Substitutions in a minibinder designed against Microbulbifer RecX

The target is the regulatory protein RecX from Microbulbifer, or possibly one domain of it. The site is a mostly helical surface toward the C-terminal end of the chain. Structure-based predictions, rather than experiments, are the source of every structure and binding effect described here.

Target sequence: MFSSDDTAQALFGAALELLARREHSCHELRQKLSVRFPSADFEALFGRLHELNYQSDQRFAEVFARSRVQRGQGPLRIRRELQQRGIGSALAGSAIDQLEADWYQLAVETLQRKFRLPISDALPRDQQLKERARRQRYLAYRGFPADAIQYALEAELFS

Starting binder, 64 residues: MSLEELKRLYDQLLRKRAEEVQKMGGAESKKAWKRFRSLTRSLKALIKAGKFDEAGRKIREAQQ

Co-folded model of the target and the binder:
Amino acid sequence: MFSSDDTAQALFGAALELLARREHSCHELRQKLSVRFPSADFEALFGRLHELNYQSDQRFAEVFARSRVQRGQGPLRIRRELQQRGIGSALAGSAIDQLEADWYQLAVETLQRKFRLPISDALPRDQQLKERARRQRYLAYRGFPADAIQYALEAELFS
Amino acid sequence: MSLEELKRLYDQLLRKRAEEVQKMGGAESKKAWKRFRSLTRSLKALIKAGKFDEAGRKIREAQQ
């Protein structure tokens, strides 16, 4: 049975265990820790973590965005996933911009990994259009914007 | 001209067009890509016919 002070120390320790494994957003920490600590003072926790520089939404966003680009995700999906984890629009945009990613080339690589061969000219025209639409939907699902999708489709000329 | 040189010219054109179209509105962007696909079909036909110099001229004209 914990006193109020013991509960705050247990909460802080649990947060440090999570952060030792990887960066977390404040939203992620609240989500995970509220199961075990439903009445906890999370604002006090975040104040301590921020003062000690043990947690940063900015660091989380930067690490998260880098991990997702390596999985072949486009910037629209990375932004949505950051926002789902409590990262504001400006910070998500900054984290994505700092990647300095070539989204056009990433779309090409992502497309080639999924659809190893270009659309065959031997297919009937209606089937070629269906295959093009399938590729467009896949890249959109991966979070690439329309221009990167079209770039990737047209880059197949010399594939 | 070689196929490798032709690929380099095409990649430059495609990148330039993508960057230009990125600045357009959605309807204008769709029309621009439709026009580019028409160019790509013409280039593919020339390449299959072995007419690399003609394809290169077409790419250079489109860059203007």

The site includes target residues Y104, R125, R132, D147, Q150, Y151, E154, A155, L157 and F158 in helices, and D102 and D121 in loops. The binder faces it with helices 1 and 2. Residue numbers above 100 always belong to the target, and all substitutions are in the binder. Each mutant is made from and compared with the current lead, initially the starting design.

K7V with F36K ranks far worse. In the starting design, K7 on helix 1 lies against target F158 and F36 on helix 2 against E154. The mutant has no reliable pose, so its contacts are unknown, although both substitutions remove side chains that cover the target surface.

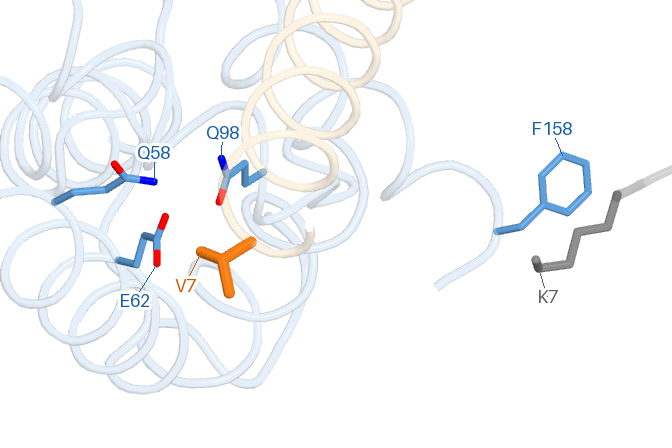
K7V laid onto the earlier design's pose near target Q58, E62, Q98 and F158, with the old side chain gray, the new one orange and target residues blue. These views use one predicted model apiece and draw its polar contacts as dashes; a bond that most other predictions lack is treated as absent in the text.

Y10F with Q22R, both in helix 1, comes out ahead in the prediction. F10 gives up the tyrosine's hydrogen bond to the E154 backbone but stays against E154, L157 and F158. R22 keeps a hydrogen bond to Y104 and replaces a backbone hydrogen bond to D147 with a salt bridge. The charge pairing may help, but neither substitution is isolated. This mutant becomes the current lead.

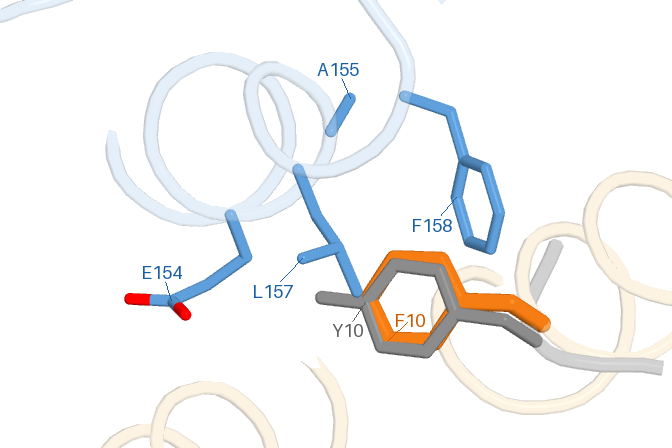
Y10F with target E154, A155, L157 and F158.

The combination of L6E, L14A and K48Y gives a large predicted loss, with no dependable pose. In the lead, L6 touches F158, L14 spans Y151, E154 and A155, and K48 pairs with D121. The mutant puts a charge by an aromatic ring, shortens a central hydrophobic side chain and removes a salt bridge partner, and any of these could be responsible.

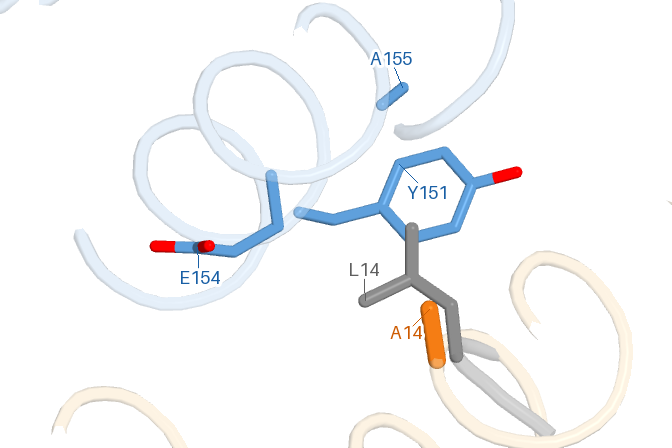
L14A with target Y151, E154 and A155.

For K7V, T40E and R41G together, the predicted effect is strongly negative, and the binding mode is uncertain. Besides shortening K7 near F158, the mutant replaces T40, which hydrogen-bonds to E154, with a carboxylate likely to repel that residue. Glycine removes the like-charge approach of R41 to R125 but may weaken helix 2.

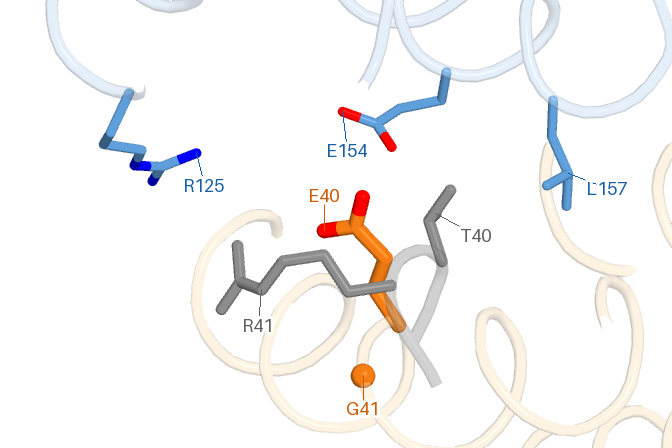
T40E and R41G laid onto the earlier design's pose, with target R125, E154 and L157.

K7R with A18Y ranks far worse and cannot be placed on the target with confidence. Arginine preserves the length and charge of the residue beside F158 reasonably well. The more drastic change is at A18 in helix 1, which sits against Y104 and may have no room for a ring.

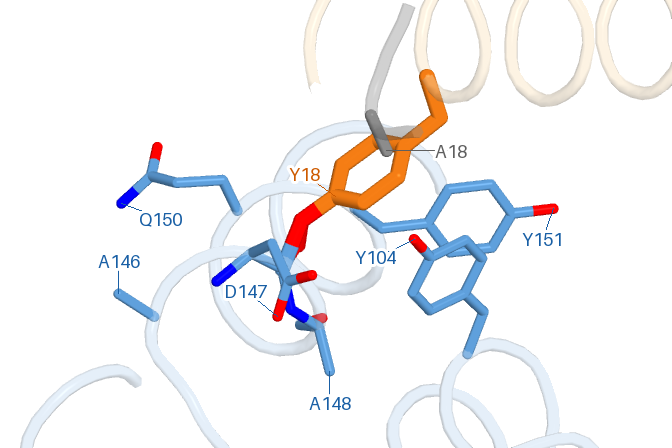
A18Y with target Y104, D147, Q150 and Y151.

E19L with F36W is predicted to destabilize the complex greatly. E19 in helix 1 rests on Y104 and F36 on E154, whereas their replacements only graze those residues. Binder F10 and W33 also leave E154, although D11 gains a hydrogen bond to Y151. Added hydrophobicity or bulk apparently does not ensure a closer fit.

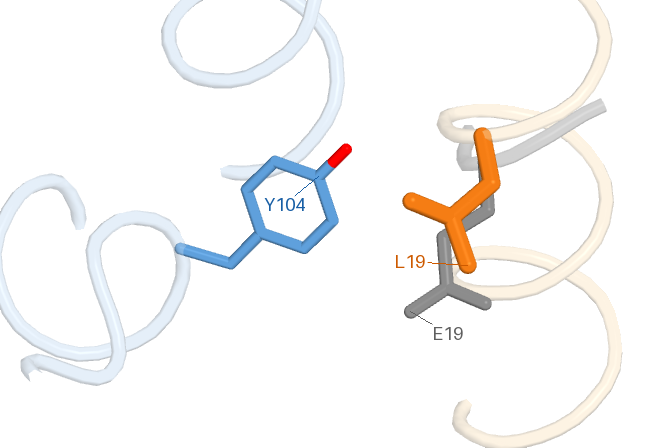
E19L with target Y104.

R15E with the reversion R22Q comes out far behind in the prediction. R15 in helix 1 forms a salt bridge with D102 and lies on Y104, while E15 merely brushes Y151. Q22 touches Y104 but loses the pairing with D147. Both substitutions remove positive charge facing target aspartates, a plausible cause of the loss.

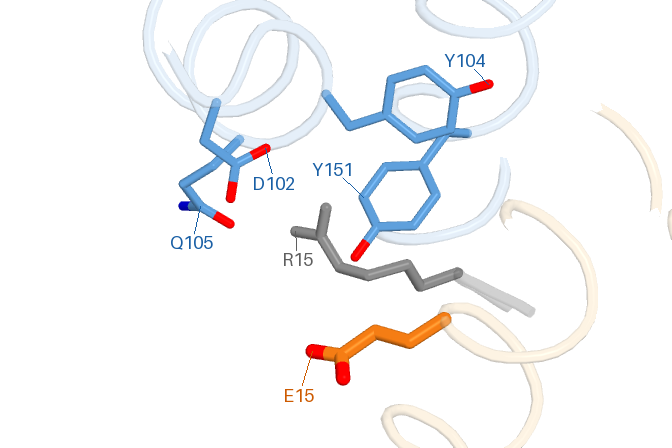
R15E with target D102, Y104, Q105 and Y151.

A18L with R41E produces a large predicted loss. L18 reaches beyond Y104 to D147, Q150 and Y151, but binder L14 leaves A155, R22 no longer lies against D147, and W33 leaves E154. E41 ends the like-charge approach to R125 without forming a lasting contact. As with tyrosine, a larger residue at 18 may push its neighbors off the target.

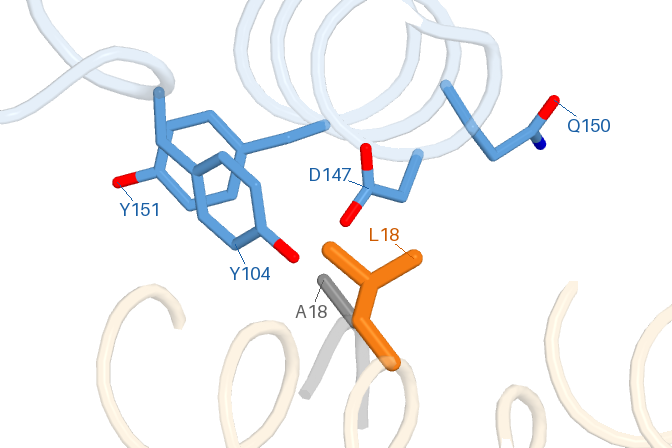
A18L with target Y104, D147, Q150 and Y151.

L14V with R22K ranks far worse. V14 retains Y151 but no longer reaches E154 or A155. K22 preserves the D147 salt bridge and loses the hydrogen bond to Y104. Both changes are chemically conservative, which suggests that exact reach and shape matter here.

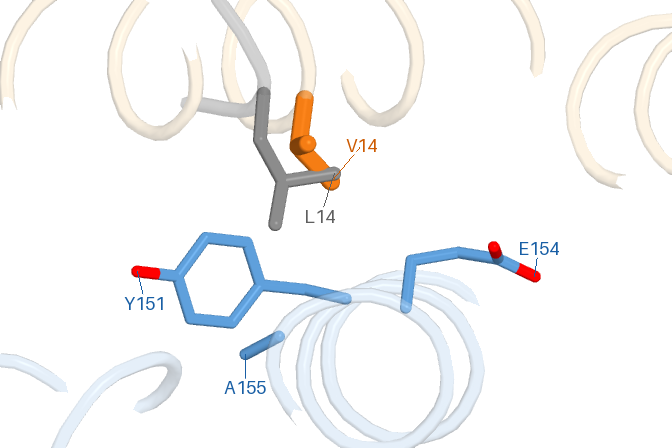
L14V with target Y151, E154 and A155.

The predicted effect of L14F, F36Y and L43K is strongly negative. F14 shifts from E154 and A155 toward Y104, D147 and Q150, keeping Y151. Y36 adds Q150 to its E154 contact, and K43 in helix 2 stays on L157 while forming a salt bridge with E154. These additions accompany losses of binder L3 from F158 and F10 from L157, suggesting a poorer fit at the hydrophobic end of the site.

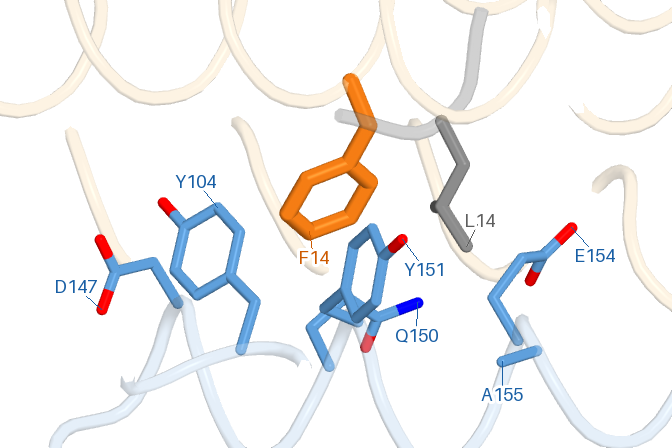
L14F with target Y104, D147, Q150, Y151, E154 and A155.

W33L, F36L and Q63F together come out far behind in the prediction. W33 in helix 2 covers Q150 and E154, whereas L33 reaches only Q150. L36 still touches E154, and binder K44 no longer lies against D121. Position 63 in helix 3 has no persistent target contact in either form, so the smaller helix 2 side chains are the likelier cause.

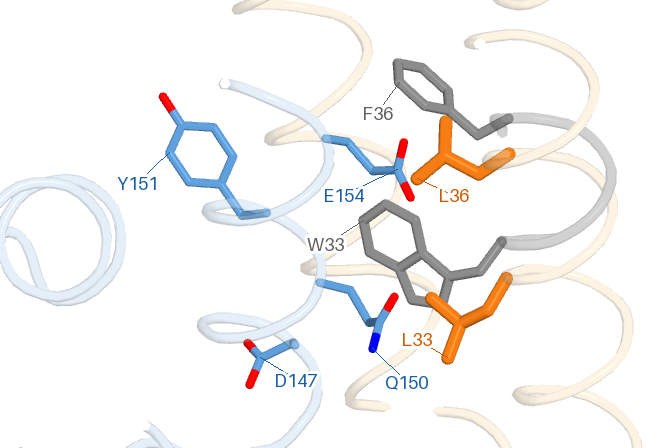
W33L and F36L with target D147, Q150, Y151 and E154.

F10M with L14F is predicted to destabilize the complex substantially. M10 keeps F158 but loses E154 and L157, and F14 keeps Y151 and E154 but loses A155. Binder L3 and L6 also come away from F158, and W33 from E154. The new pair seems to fit the target helix less closely.

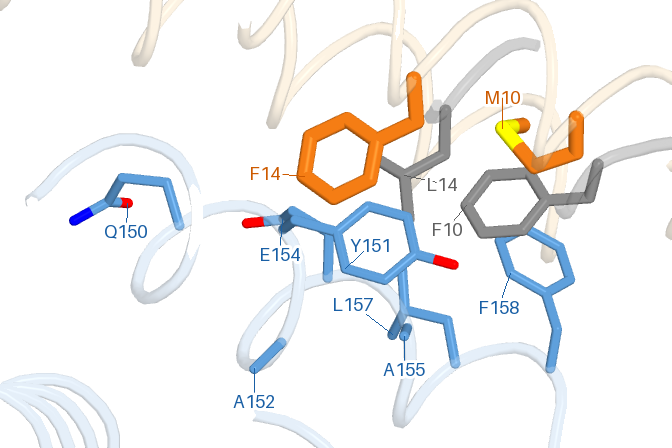
L14F and F10M with target Y151, E154, A155, L157 and F158.

L6Y, R15Q and R37Q give a large predicted loss and no trustworthy pose. The mutant enlarges the residue beside F158 and removes the charge that pairs with D102. It also replaces R37 in helix 2, which hydrogen-bonds to Q150 and lies against E154 and the like-charged R132. Any relief of that repulsion is evidently insufficient.

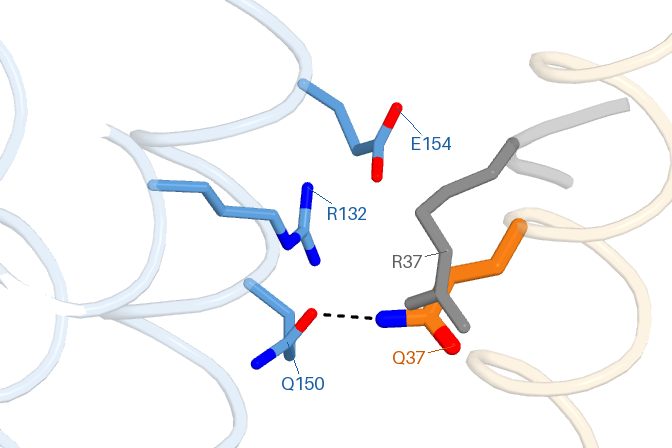
R37Q with target R132, Q150 and E154.

R15F, R37L and K48H likewise rank far worse, with the pose unresolved. None of the new side chains is well suited to reproduce the lead's polar interactions at these positions: R15 with D102, R37 with Q150 and K48 with D121. Their separate effects cannot be distinguished.

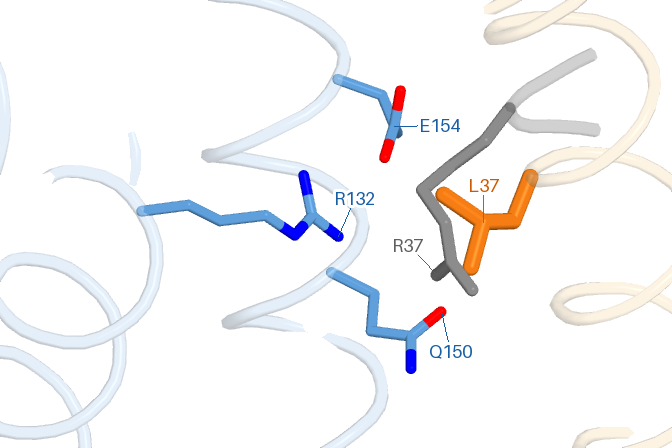
R37L with target R132, Q150 and E154.

For R15Q with T40A, the predicted effect is strongly negative. Q15 loses D102 and Y104 and only skims Y151. A40 lacks the hydroxyl that bonds to E154 and has little contact with L157. Each helix thus loses a polar anchor, which could explain the result.

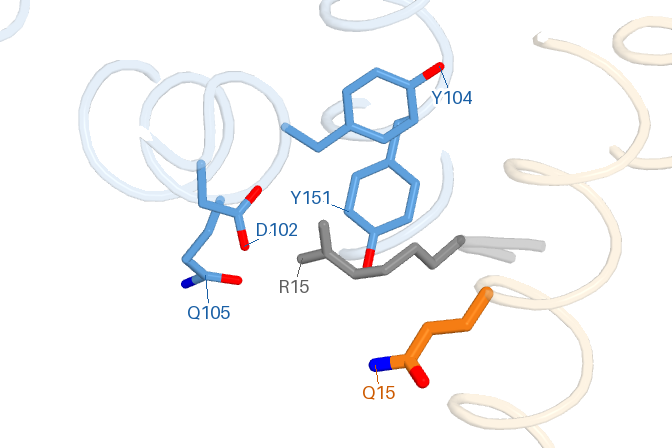
R15Q with target D102, Y104, Q105 and Y151.

D11F, R37H and Q63A together yield a predicted gain. D11 in helix 1 hardly meets Y151, whereas F11 lies on the nonpolar A155 and F158. H37 gives up the Q150 hydrogen bond but bonds to both R132 and E154, without arginine's like-charge conflict. Position 63 stays out of the interface. Either interface change could account for the gain, and all three substitutions enter the current lead.

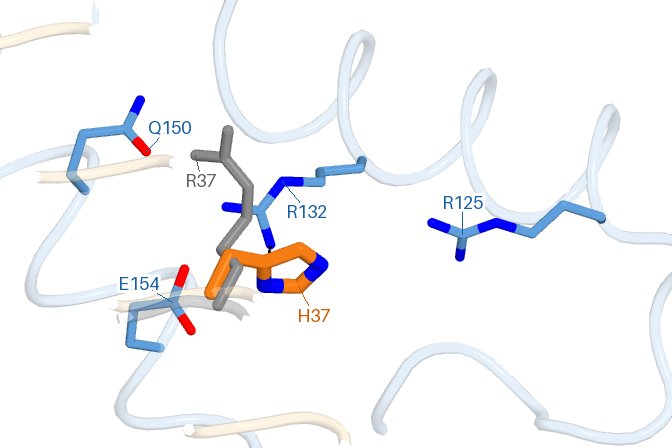
R37H with target R125, R132, Q150 and E154.

L6A with L14Y comes out far behind in the prediction. A6 retains little of the leucine's contact with F158. Y14 leaves E154 and A155 for Y104 and Q150, and hydrogen-bonds to the backbone of D147 and Y151. Binder W33 loses Q150 and E154, and R22 no longer rests on D147, suggesting that the ring disrupts the surrounding fit.

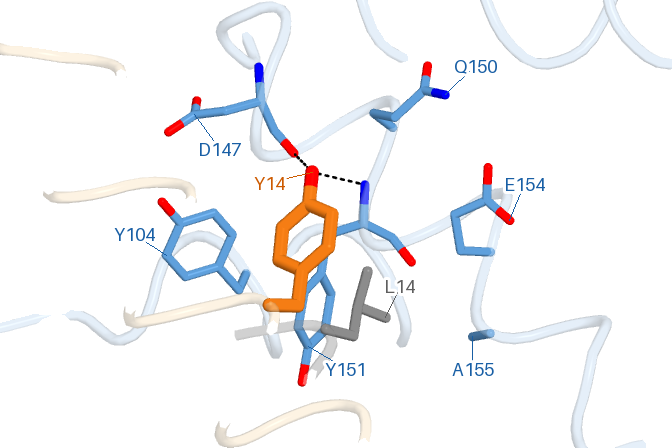
L14Y with target Y104, D147, Q150, Y151, E154 and A155.

V21T with I47T ranks better. V21 in helix 1 has no regular target contact, and T21 only grazes D147. I47 in helix 2 touches L157 and F158, while T47 only brushes F158. Elsewhere, binder A18 gains Y151, T40 gains F158 and E19 forms a backbone hydrogen bond to Y104, but L3 loses F158 and F10 loses E154 and L157. These mixed changes do not clearly explain the gain. The mutant becomes the current lead.

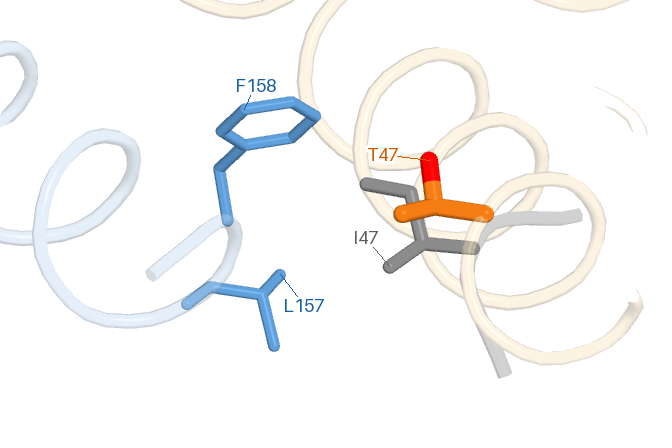
I47T with target L157 and F158.

F11L with R22L leaves the prediction essentially unchanged. L11 touches A155 as F11 does, and L22 stays against D147 without the salt bridge. Binder F10 regains E154 and T47 settles on F158. The salt bridge therefore appears dispensable in this background, unless other changes offset its loss. The current lead is retained.

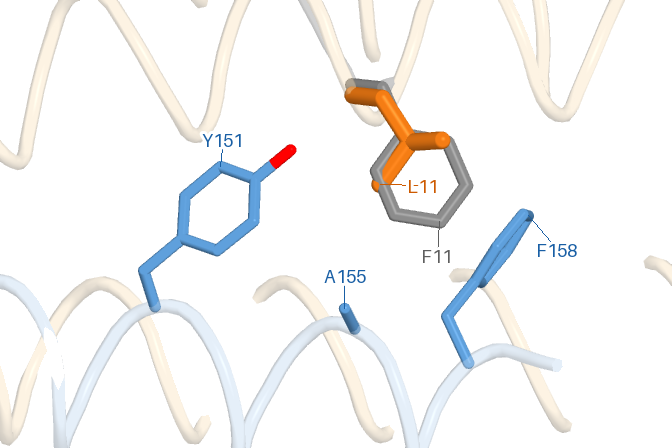
F11L with target Y151, A155 and F158.

The best design carries Y10F, D11F, V21T, Q22R, R37H, I47T and Q63A. It ranks far better than the start in the prediction, and its interface is modelled with confidence.

Final binder: MSLEELKRLFFQLLRKRAEETRKMGGAESKKAWKRFHSLTRSLKALTKAGKFDEAGRKIREAAQ

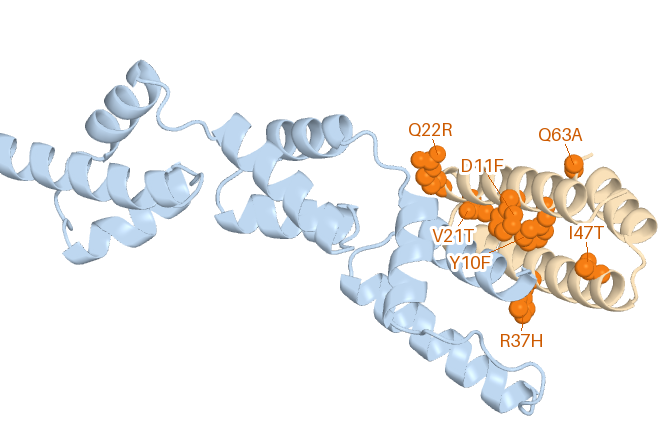
The final complex, with the target pale blue, the binder pale orange and side chains that differ from the start shown as orange spheres.

The predictions favor a closely fitted nonpolar surface along the target helix from Y151 to F158, although every mutant combines substitutions and single-position preferences remain inferences. On helix 1, that means L6, F10 and the long side chain of K7 against F158, phenylalanine or leucine at 11 against A155, leucine at 14, and a small residue at 18 beside Y104. On helix 2, W33 and F36 cover the region of Q150 and E154.

Around this surface, the predictions favor R15 for target D102, the T40 hydroxyl for E154, and histidine at 37 between R132 and E154. Lysines at 44 and 48 pair with D121. Position 22 can meet D147 with arginine but also tolerates leucine alongside F11L, and threonine is accepted at 21 and 47. The changes to avoid are those that recur in predicted losses: smaller or aromatic residues at 14, bulk at 18, removal of R15, and replacement of L6, K7, F36 or T40. Extra contacts from a larger side chain are not favored when neighboring residues lose theirs.